Client: A leucine on a target loop sits among several binder side chains. What are we looking at? These are the sequences.

Target: MAFCPIDRTRIGVLSFWKVKDGVICNTCGRKIGLIHGIDDAEEIARSYTVDELKELVSNHQQVSRKHAKVQYS

Starting antibody Fv: VH: EVQLQQSGPELVKPGASVKISCKASGYTFTKNIMNWVKQSHGKNLEWIGLIYPDNGYTRYNQKFKGKATLTVDKSSRTAYMELLSLTSEDSAVYYCARVKFPGSGMDVWGAGTTVTVSS VL: DIQMTQTTSSLSASLGDRVTISCRASQDIDDNLHWYQQKPDGTVNLLIFYADFLQSGVPSRFSGSGSGTDYSLTISNLEQEDIATYFCQQIDDDLITFGGGTKLEIK

Predicted structure:
Amino acid sequence: MAFCPIDRTRIGVLSFWKVKDGVICNTCGRKIGLIHGIDDAEEIARSYTVDELKELVSNHQQVSRKHAKVQYS
Amino acid sequence: EVQLQQSGPELVKPGASVKISCKASGYTFTKNIMNWVKQSHGKNLEWIGLIYPDNGYTRYNQKFKGKATLTVDKSSRTAYMELLSLTSEDSAVYYCARVKFPGSGMDVWGAGTTVTVSS
Amino acid sequence: DIQMTQTTSSLSASLGDRVTISCRASQDIDDNLHWYQQKPDGTVNLLIFYADFLQSGVPSRFSGSGSGTDYSLTISNLEQEDIATYFCQQIDDDLITFGGGTKLEIK
Repeated sequence: MAFCPIDRTRIGVLSFWKVKDGVICNTCGRKIGLIHGIDDAEEIARSYTVDELKELVSNHQQVSRKHAKVQYS
Repeated sequence: EVQLQQSGPELVKPGASVKISCKASGYTFTKNIMNWVKQSHGKNLEWIGLIYPDNGYTRYNQKFKGKATLTVDKSSRTAYMELLSLTSEDSAVYYCARVKFPGSGMDVWGAGTTVTVSS
Repeated sequence: DIQMTQTTSSLSASLGDRVTISCRASQDIDDNLHWYQQKPDGTVNLLIFYADFLQSGVPSRFSGSGSGTDYSLTISNLEQEDIATYFCQQIDDDLITFGGGTKLEIK
């Protein structure tokens, strides 16, 4: 039985988010503005690490589309 | 255009088994999730289970464990459901339905396959 | 198991009316609630996902609301094509459950 690394709730196989270095539960995704099929949420989620997402949840902040689109020269 | 084409109606005898198919087109079959739903007497909908076509992983409603078996054939982009040991309780319309992301809605449904179990 | 209840099994309304269809969960489902329309010919369409997001291609006269255990689908300005049965659906960690359906008839 897998548990969300952010809030320790059980992660079922029916609803979850893949992120850069792990999987989080639907509830934590919702708290930070991730809705499946909305605003490229799947791409945005994969651009964040679990530790980054813990910080967003703790600070009541939302994911940013710009995080996924950062360019380097 | 995304479509799910289900096999035709089945008339079967009690105790037999039946295997119905759902052929997907218009999307990458292995990147989505296939669900199966039973509708009895044109009213109640019951979720049977799902399958991830990429790796064959399945999850079943406990009520249908031992009754239904879900498989896929990736090369033909076809999902299958086999129903075993049929009784009159299994007479229903069976739908396949695609889910794009874990936990999202069933956004494309097949037209349904009517299974009639009679002696 | 989470139970989904649609207490109104049948509803009649007039063209142009605003109707609300209710769905109640036996426990908090945190907006993990989808609405479906099943036409008389059996065709099933996703209308609303995650309680209040409108599926692409669905007319804006459909809207969803609610939270926790209580959810509603509202249809404004009823049209003939809205004759259908409407189902709510929840998803939790282990099970997908549908409500019993609400059949909408137009007089």

Consultant: That is Leu14 of a DUF4428 domain-containing protein from Secundilactobacillus collinoides. Binder residues carry H: or L: for the heavy or light chain, each numbered sequentially, and target residues have no prefix. Every structure and binding outcome here is computed rather than measured.

Client: L:Asp31 grazes Arg30, and L:Phe53 in CDR-L2 lies against Ile35 and Ile38. Is the variant with L:D31S and L:F53Y expected to keep, gain or lose binding?

Consultant: It is expected to gain, and becomes the parent sequence for what follows. Both new residues keep the old contacts, which leaves the gain unexplained.

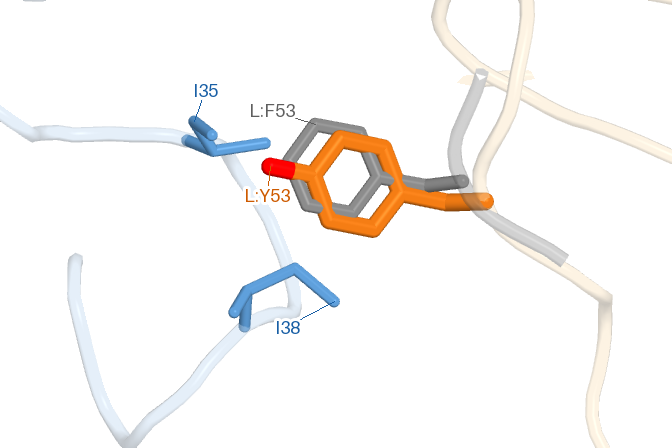
L:F53Y beside Ile35 and Ile38, with the old side chain gray, the new one orange and target residues blue. Throughout, dashed lines are the polar contacts of just the one model drawn; the description keeps to bonds found in a majority of the models.

Client: H:Pro102 in CDR-H3 rests on Ser15 and Phe16, and its backbone hydrogen-bonds to His36. Would H:P102D hurt the binder's grip?

Consultant: Yes, predicted binding weakens greatly, so the parent sequence stays. No reliable pose emerges. Proline may fix the loop's shape in a way aspartate cannot.

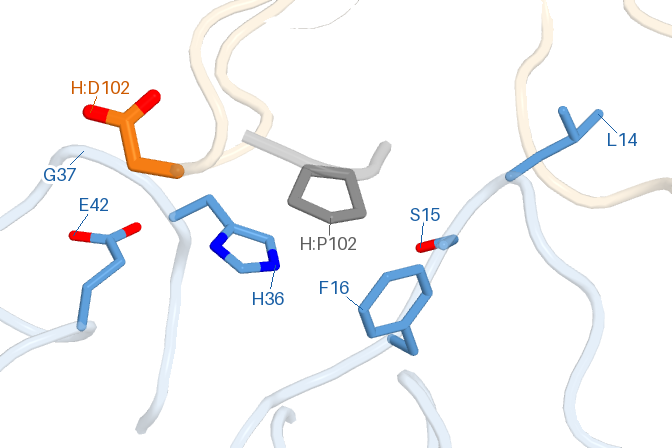
H:P102D laid onto the parent sequence's pose, near Ser15, Phe16 and His36.

Client: H:Arg59 in CDR-H2 contacts Val13. Is binding gained or reduced with H:R59V?

Consultant: Gained, by prediction, and the mutation is kept. Valine touches both Val13 and Leu14, and L:Asp93 gains backbone-to-backbone hydrogen bonds with both, although H:Tyr52 loses its bond to Val13 and H:Pro102 leaves Ser15. A compact nonpolar side chain probably suits this hydrophobic pair.

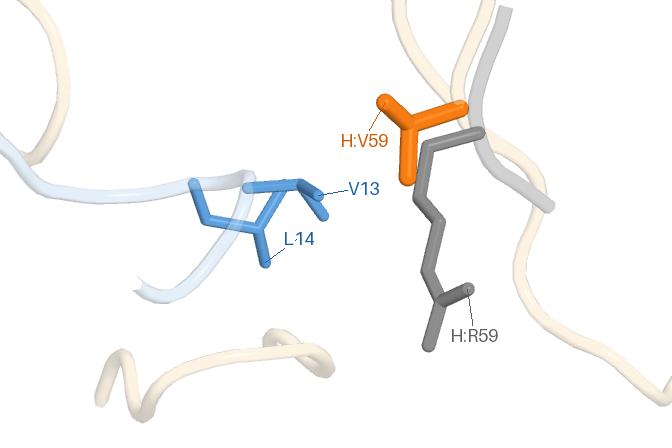
H:R59V beside Val13 and Leu14.

Client: L:Ile91 in CDR-L3 sits against Leu14. Is L:I91K worse at binding than the parent sequence?

Consultant: Yes, far worse in the model, so isoleucine stays. Lysine still reaches Leu14, but H:Val59 no longer does. Burying a charge beside the leucine is probably costly.

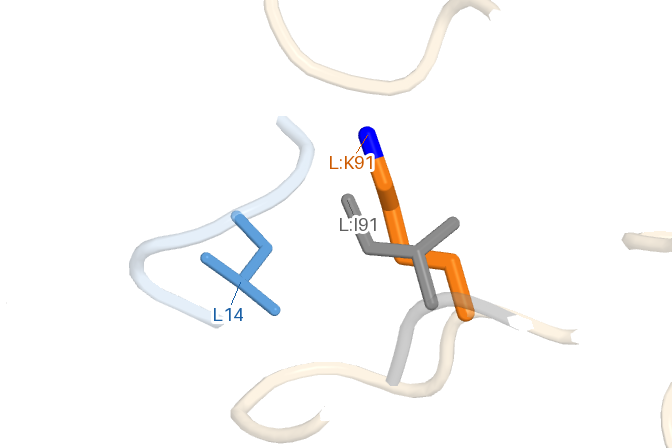
L:I91K beside Leu14.

Client: H:Tyr52 now only brushes Val13 and Phe16, while H:Pro102 holds Phe16 and His36. What do H:Y52R and H:P102Y together mean for target engagement?

Consultant: Much weaker predicted engagement, and both are dropped. The variant cannot be placed with confidence. Losing proline is again a plausible cause, though arginine may contribute.

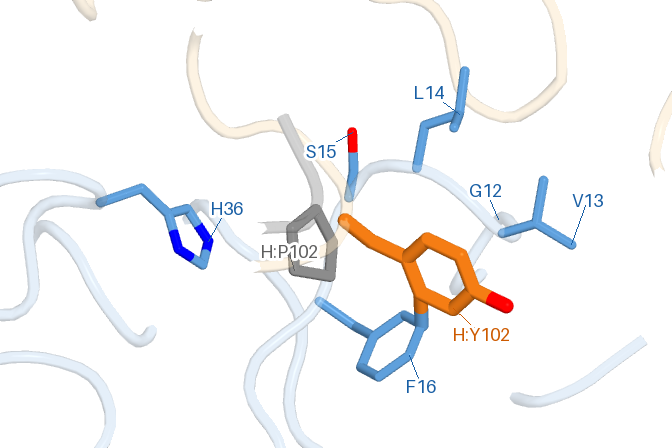
H:P102Y near Leu14, Phe16 and His36.

Client: L:Asp92 skims Leu14, and L:Asp94 forms a salt bridge with Arg10. Does L:D92G with L:D94R weaken binding?

Consultant: No, computed binding looks unaffected, and the parent sequence stands. Glycine still skims Leu14, while arginine trades the salt bridge for contact with Val13. The bridge seems replaceable, at least in this pairing.

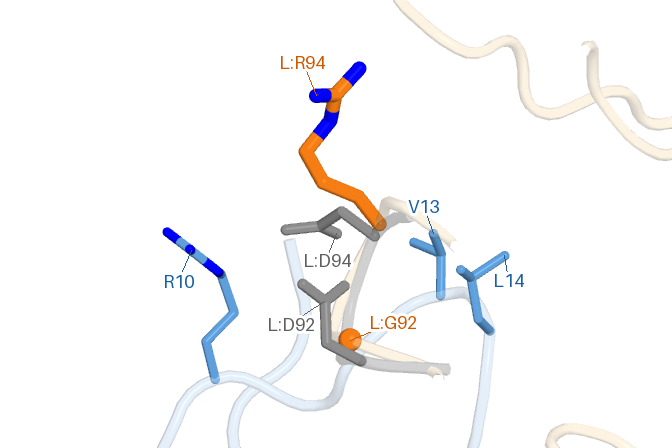
L:D94R and L:D92G with Arg10, Val13 and Leu14.

Client: H:Val59 touches Val13 and Leu14, and L:Tyr53 covers Ile35 and Ile38. Should H:V59R with L:Y53N keep, gain or lose binding?

Consultant: It is expected to lose binding, so neither is kept. Arginine reaches only Val13, and asparagine only Ile38. H:Tyr52 regains its Val13 bond and H:Pro102 its Ser15 contact, but L:Asp93 loses its bond to Leu14. Undoing the helpful valine probably explains at least part of the loss.

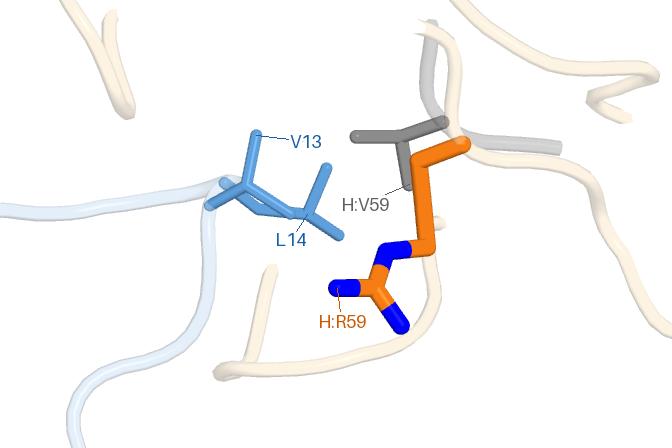
H:V59R beside Val13 and Leu14.

Client: The backbone of L:Asp30 in CDR-L1 hydrogen-bonds to Arg30, on a target helix. Would L:D30W hurt the grip?

Consultant: Yes, it is predicted to weaken binding, and aspartate stays. Tryptophan hardly reaches Arg30, and L:Asn32 also loses its bond to that arginine. A small acidic residue may help hold Arg30 in place.

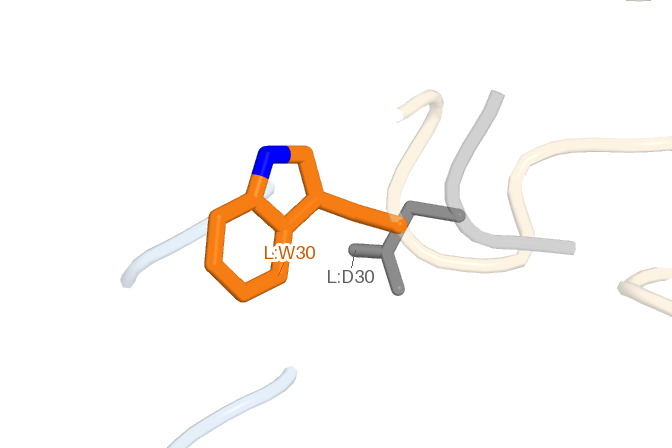
L:D30W, with no target residue near enough to draw.

Client: H:Pro102 meets Phe16 and His36, and L:Ile96 lightly touches Leu14. Is binding gained or reduced with H:P102G and L:I96L?

Consultant: Sharply reduced in the prediction, so both are set aside. There is no dependable pose to inspect. Flexible glycine may loosen CDR-H3, although its effect is not isolated here.

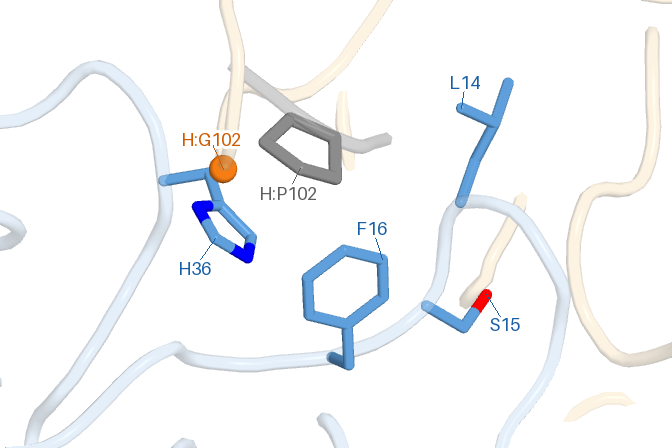
H:P102G near Leu14, Ser15, Phe16 and His36.

Client: L:Tyr53 lies across Ile35 and Ile38. Is L:Y53L worse at binding than the parent sequence?

Consultant: Yes, it is modelled as worse, and tyrosine stays. Leucine only grazes the two isoleucines. In this parent sequence, a broad ring seems to reach them better.

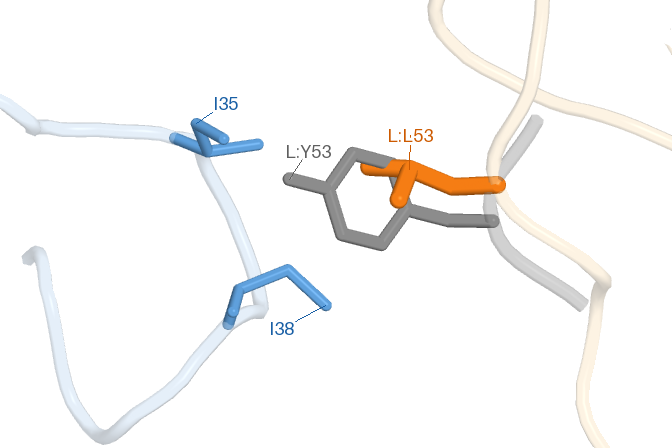
L:Y53L beside Ile35 and Ile38.

Client: In CDR-H2, H:Leu50 presses on Leu14, and H:Tyr52 brushes Val13 and Phe16. Predict the consequence of H:L50Y with H:Y52V for engagement.

Consultant: Far weaker engagement is expected, so neither carries forward. H:Tyr50 touches Leu14 and hydrogen-bonds to the Val13 backbone, but H:Val52 makes no lasting contact and H:Val59 loses Leu14. The larger ring may crowd the leucine, though removing H:Tyr52 could also matter.

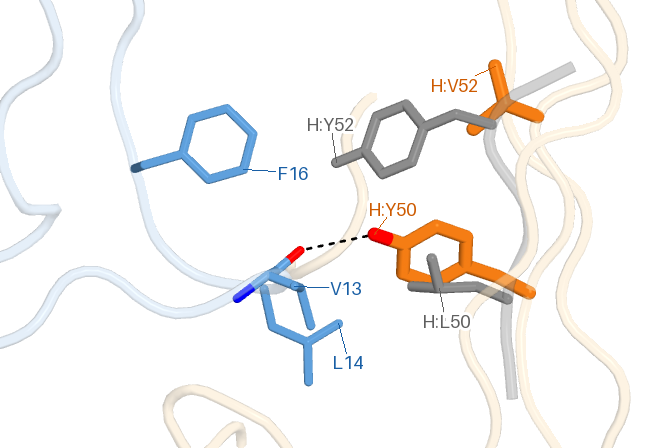
H:L50Y and H:Y52V with Val13, Leu14 and Phe16.

Client: L:Tyr50 in CDR-L2 rests on Ile35 and His36, and L:Asp94 pairs with Arg10. Does L:Y50E with L:D94Y weaken binding?

Consultant: Yes, in the model it does, and both are discarded. Glutamate hydrogen-bonds to Asn26 and forms a salt bridge with Arg30, tyrosine touches Met1, and L:Asp30 reaches Thr27. Leu14 exchanges H:Trp47, H:Val59 and L:Ile91 for H:Val99 and H:Pro102. The new polar contacts apparently fail to repay the disturbed packing.

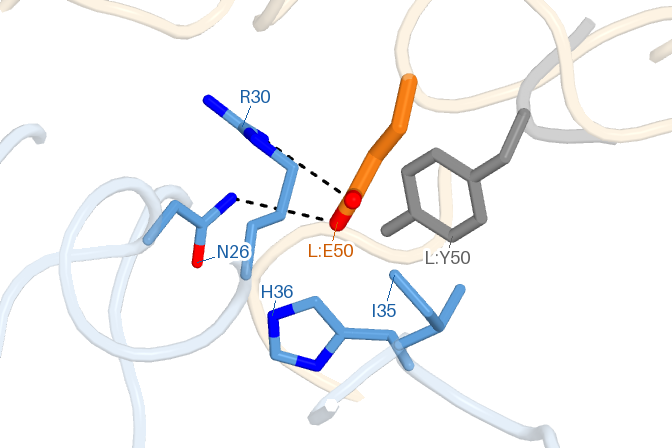
L:Y50E with Asn26, Arg30, Ile35 and His36.

Client: L:Ile96 in CDR-L3 makes only glancing contact with Leu14. Is L:I96V expected to keep, gain or lose binding?

Consultant: It is expected to keep it, and the parent sequence is unchanged. Valine touches Leu14 just as lightly, so the missing carbon probably contributes little.

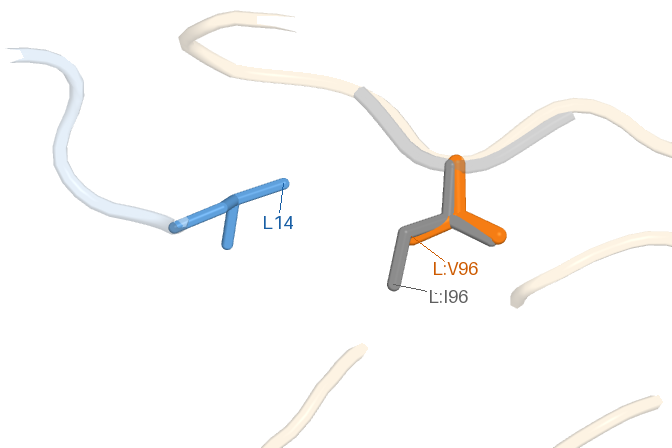
L:I96V beside Leu14.

Client: L:Asp94 still has its salt bridge to Arg10. Would L:D94W alone hurt the grip?

Consultant: Yes, predicted binding weakens, so aspartate stays. Tryptophan lies against Arg10 and Val13 without pairing charges. Since the arginine variant holds steady without the bridge, aromatic bulk may be part of the problem.

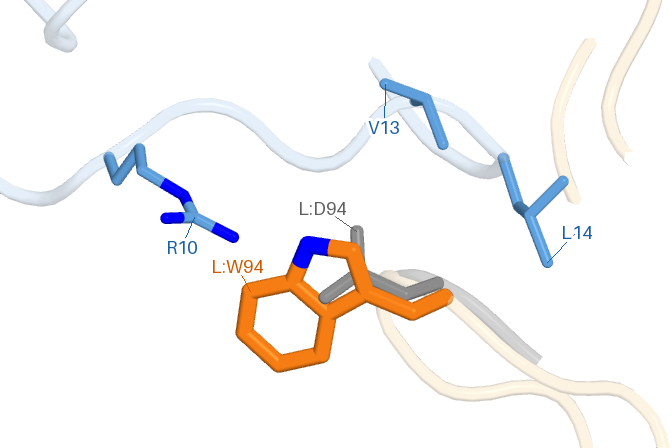
L:D94W with Arg10, Val13 and Leu14.

Client: H:Gly56 in CDR-H2 has no stable target contact, H:Phe101 in CDR-H3 touches His36, Gly37 and Glu42, and L:Tyr53 covers Ile35 and Ile38. Is binding gained or reduced with H:G56D, H:F101T and L:Y53N?

Consultant: Gained, by prediction, and all three are kept. Threonine hydrogen-bonds to His36 and Glu42, H:Asp56 has no stable contact either, and L:Asn53 only skims the isoleucines. H:Ser104 now meets His36, and framework residue L:Phe49 adds Ile35 and His36. Threonine plausibly suits its polar neighbours while L:Phe49 makes up for the lost ring, but no single mutation can take the credit.

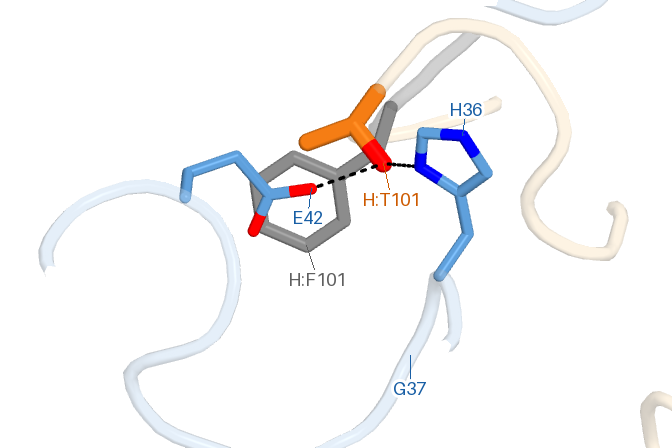
H:F101T with His36, Gly37 and Glu42.

Client: Which design comes out best overall?

Consultant: That last variant, which differs from the start by H:G56D, H:R59V, H:F101T, L:D31S and L:F53N. Its predicted binding is far better than the starting design's, with moderate confidence in the modelled interface.

Final design: VH: EVQLQQSGPELVKPGASVKISCKASGYTFTKNIMNWVKQSHGKNLEWIGLIYPDNDYTVYNQKFKGKATLTVDKSSRTAYMELLSLTSEDSAVYYCARVKTPGSGMDVWGAGTTVTVSS VL: DIQMTQTTSSLSASLGDRVTISCRASQDIDSNLHWYQQKPDGTVNLLIFYADNLQSGVPSRFSGSGSGTDYSLTISNLEQEDIATYFCQQIDDDLITFGGGTKLEIK

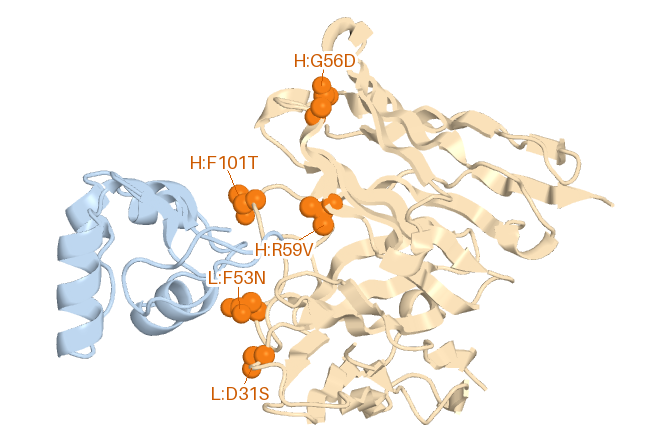
The final complex, with the target pale blue, the binder pale orange and side chains that differ from the start as orange spheres.

Client: So what does this target want from a binder?

Consultant: The predictions favor a hydrophobic pocket around Leu14, built from H:Trp47, H:Leu50, H:Val59 and L:Ile91, with isoleucine or valine at L:96. H:Gly103 and L:Asp93 secure that target loop through backbone hydrogen bonds. They also favor proline at H:102, against Phe16 and His36; every variant replacing it fares far worse.

Around Ile35 and His36, the best model uses the aromatic rings of L:Phe49 and L:Tyr50, with a small hydrogen-bonding residue at H:101 reaching His36 and Glu42. What suits L:53 appears to depend on the accompanying mutations. L:Asp30 and L:Asn32 hold Arg30, while L:Asp93 and L:Asp94 pair with Arg10.

The predictions argue against lysine at L:91 and tryptophan at L:30 or L:94. They also disfavor variants that gain polar contacts at the expense of packing around Leu14.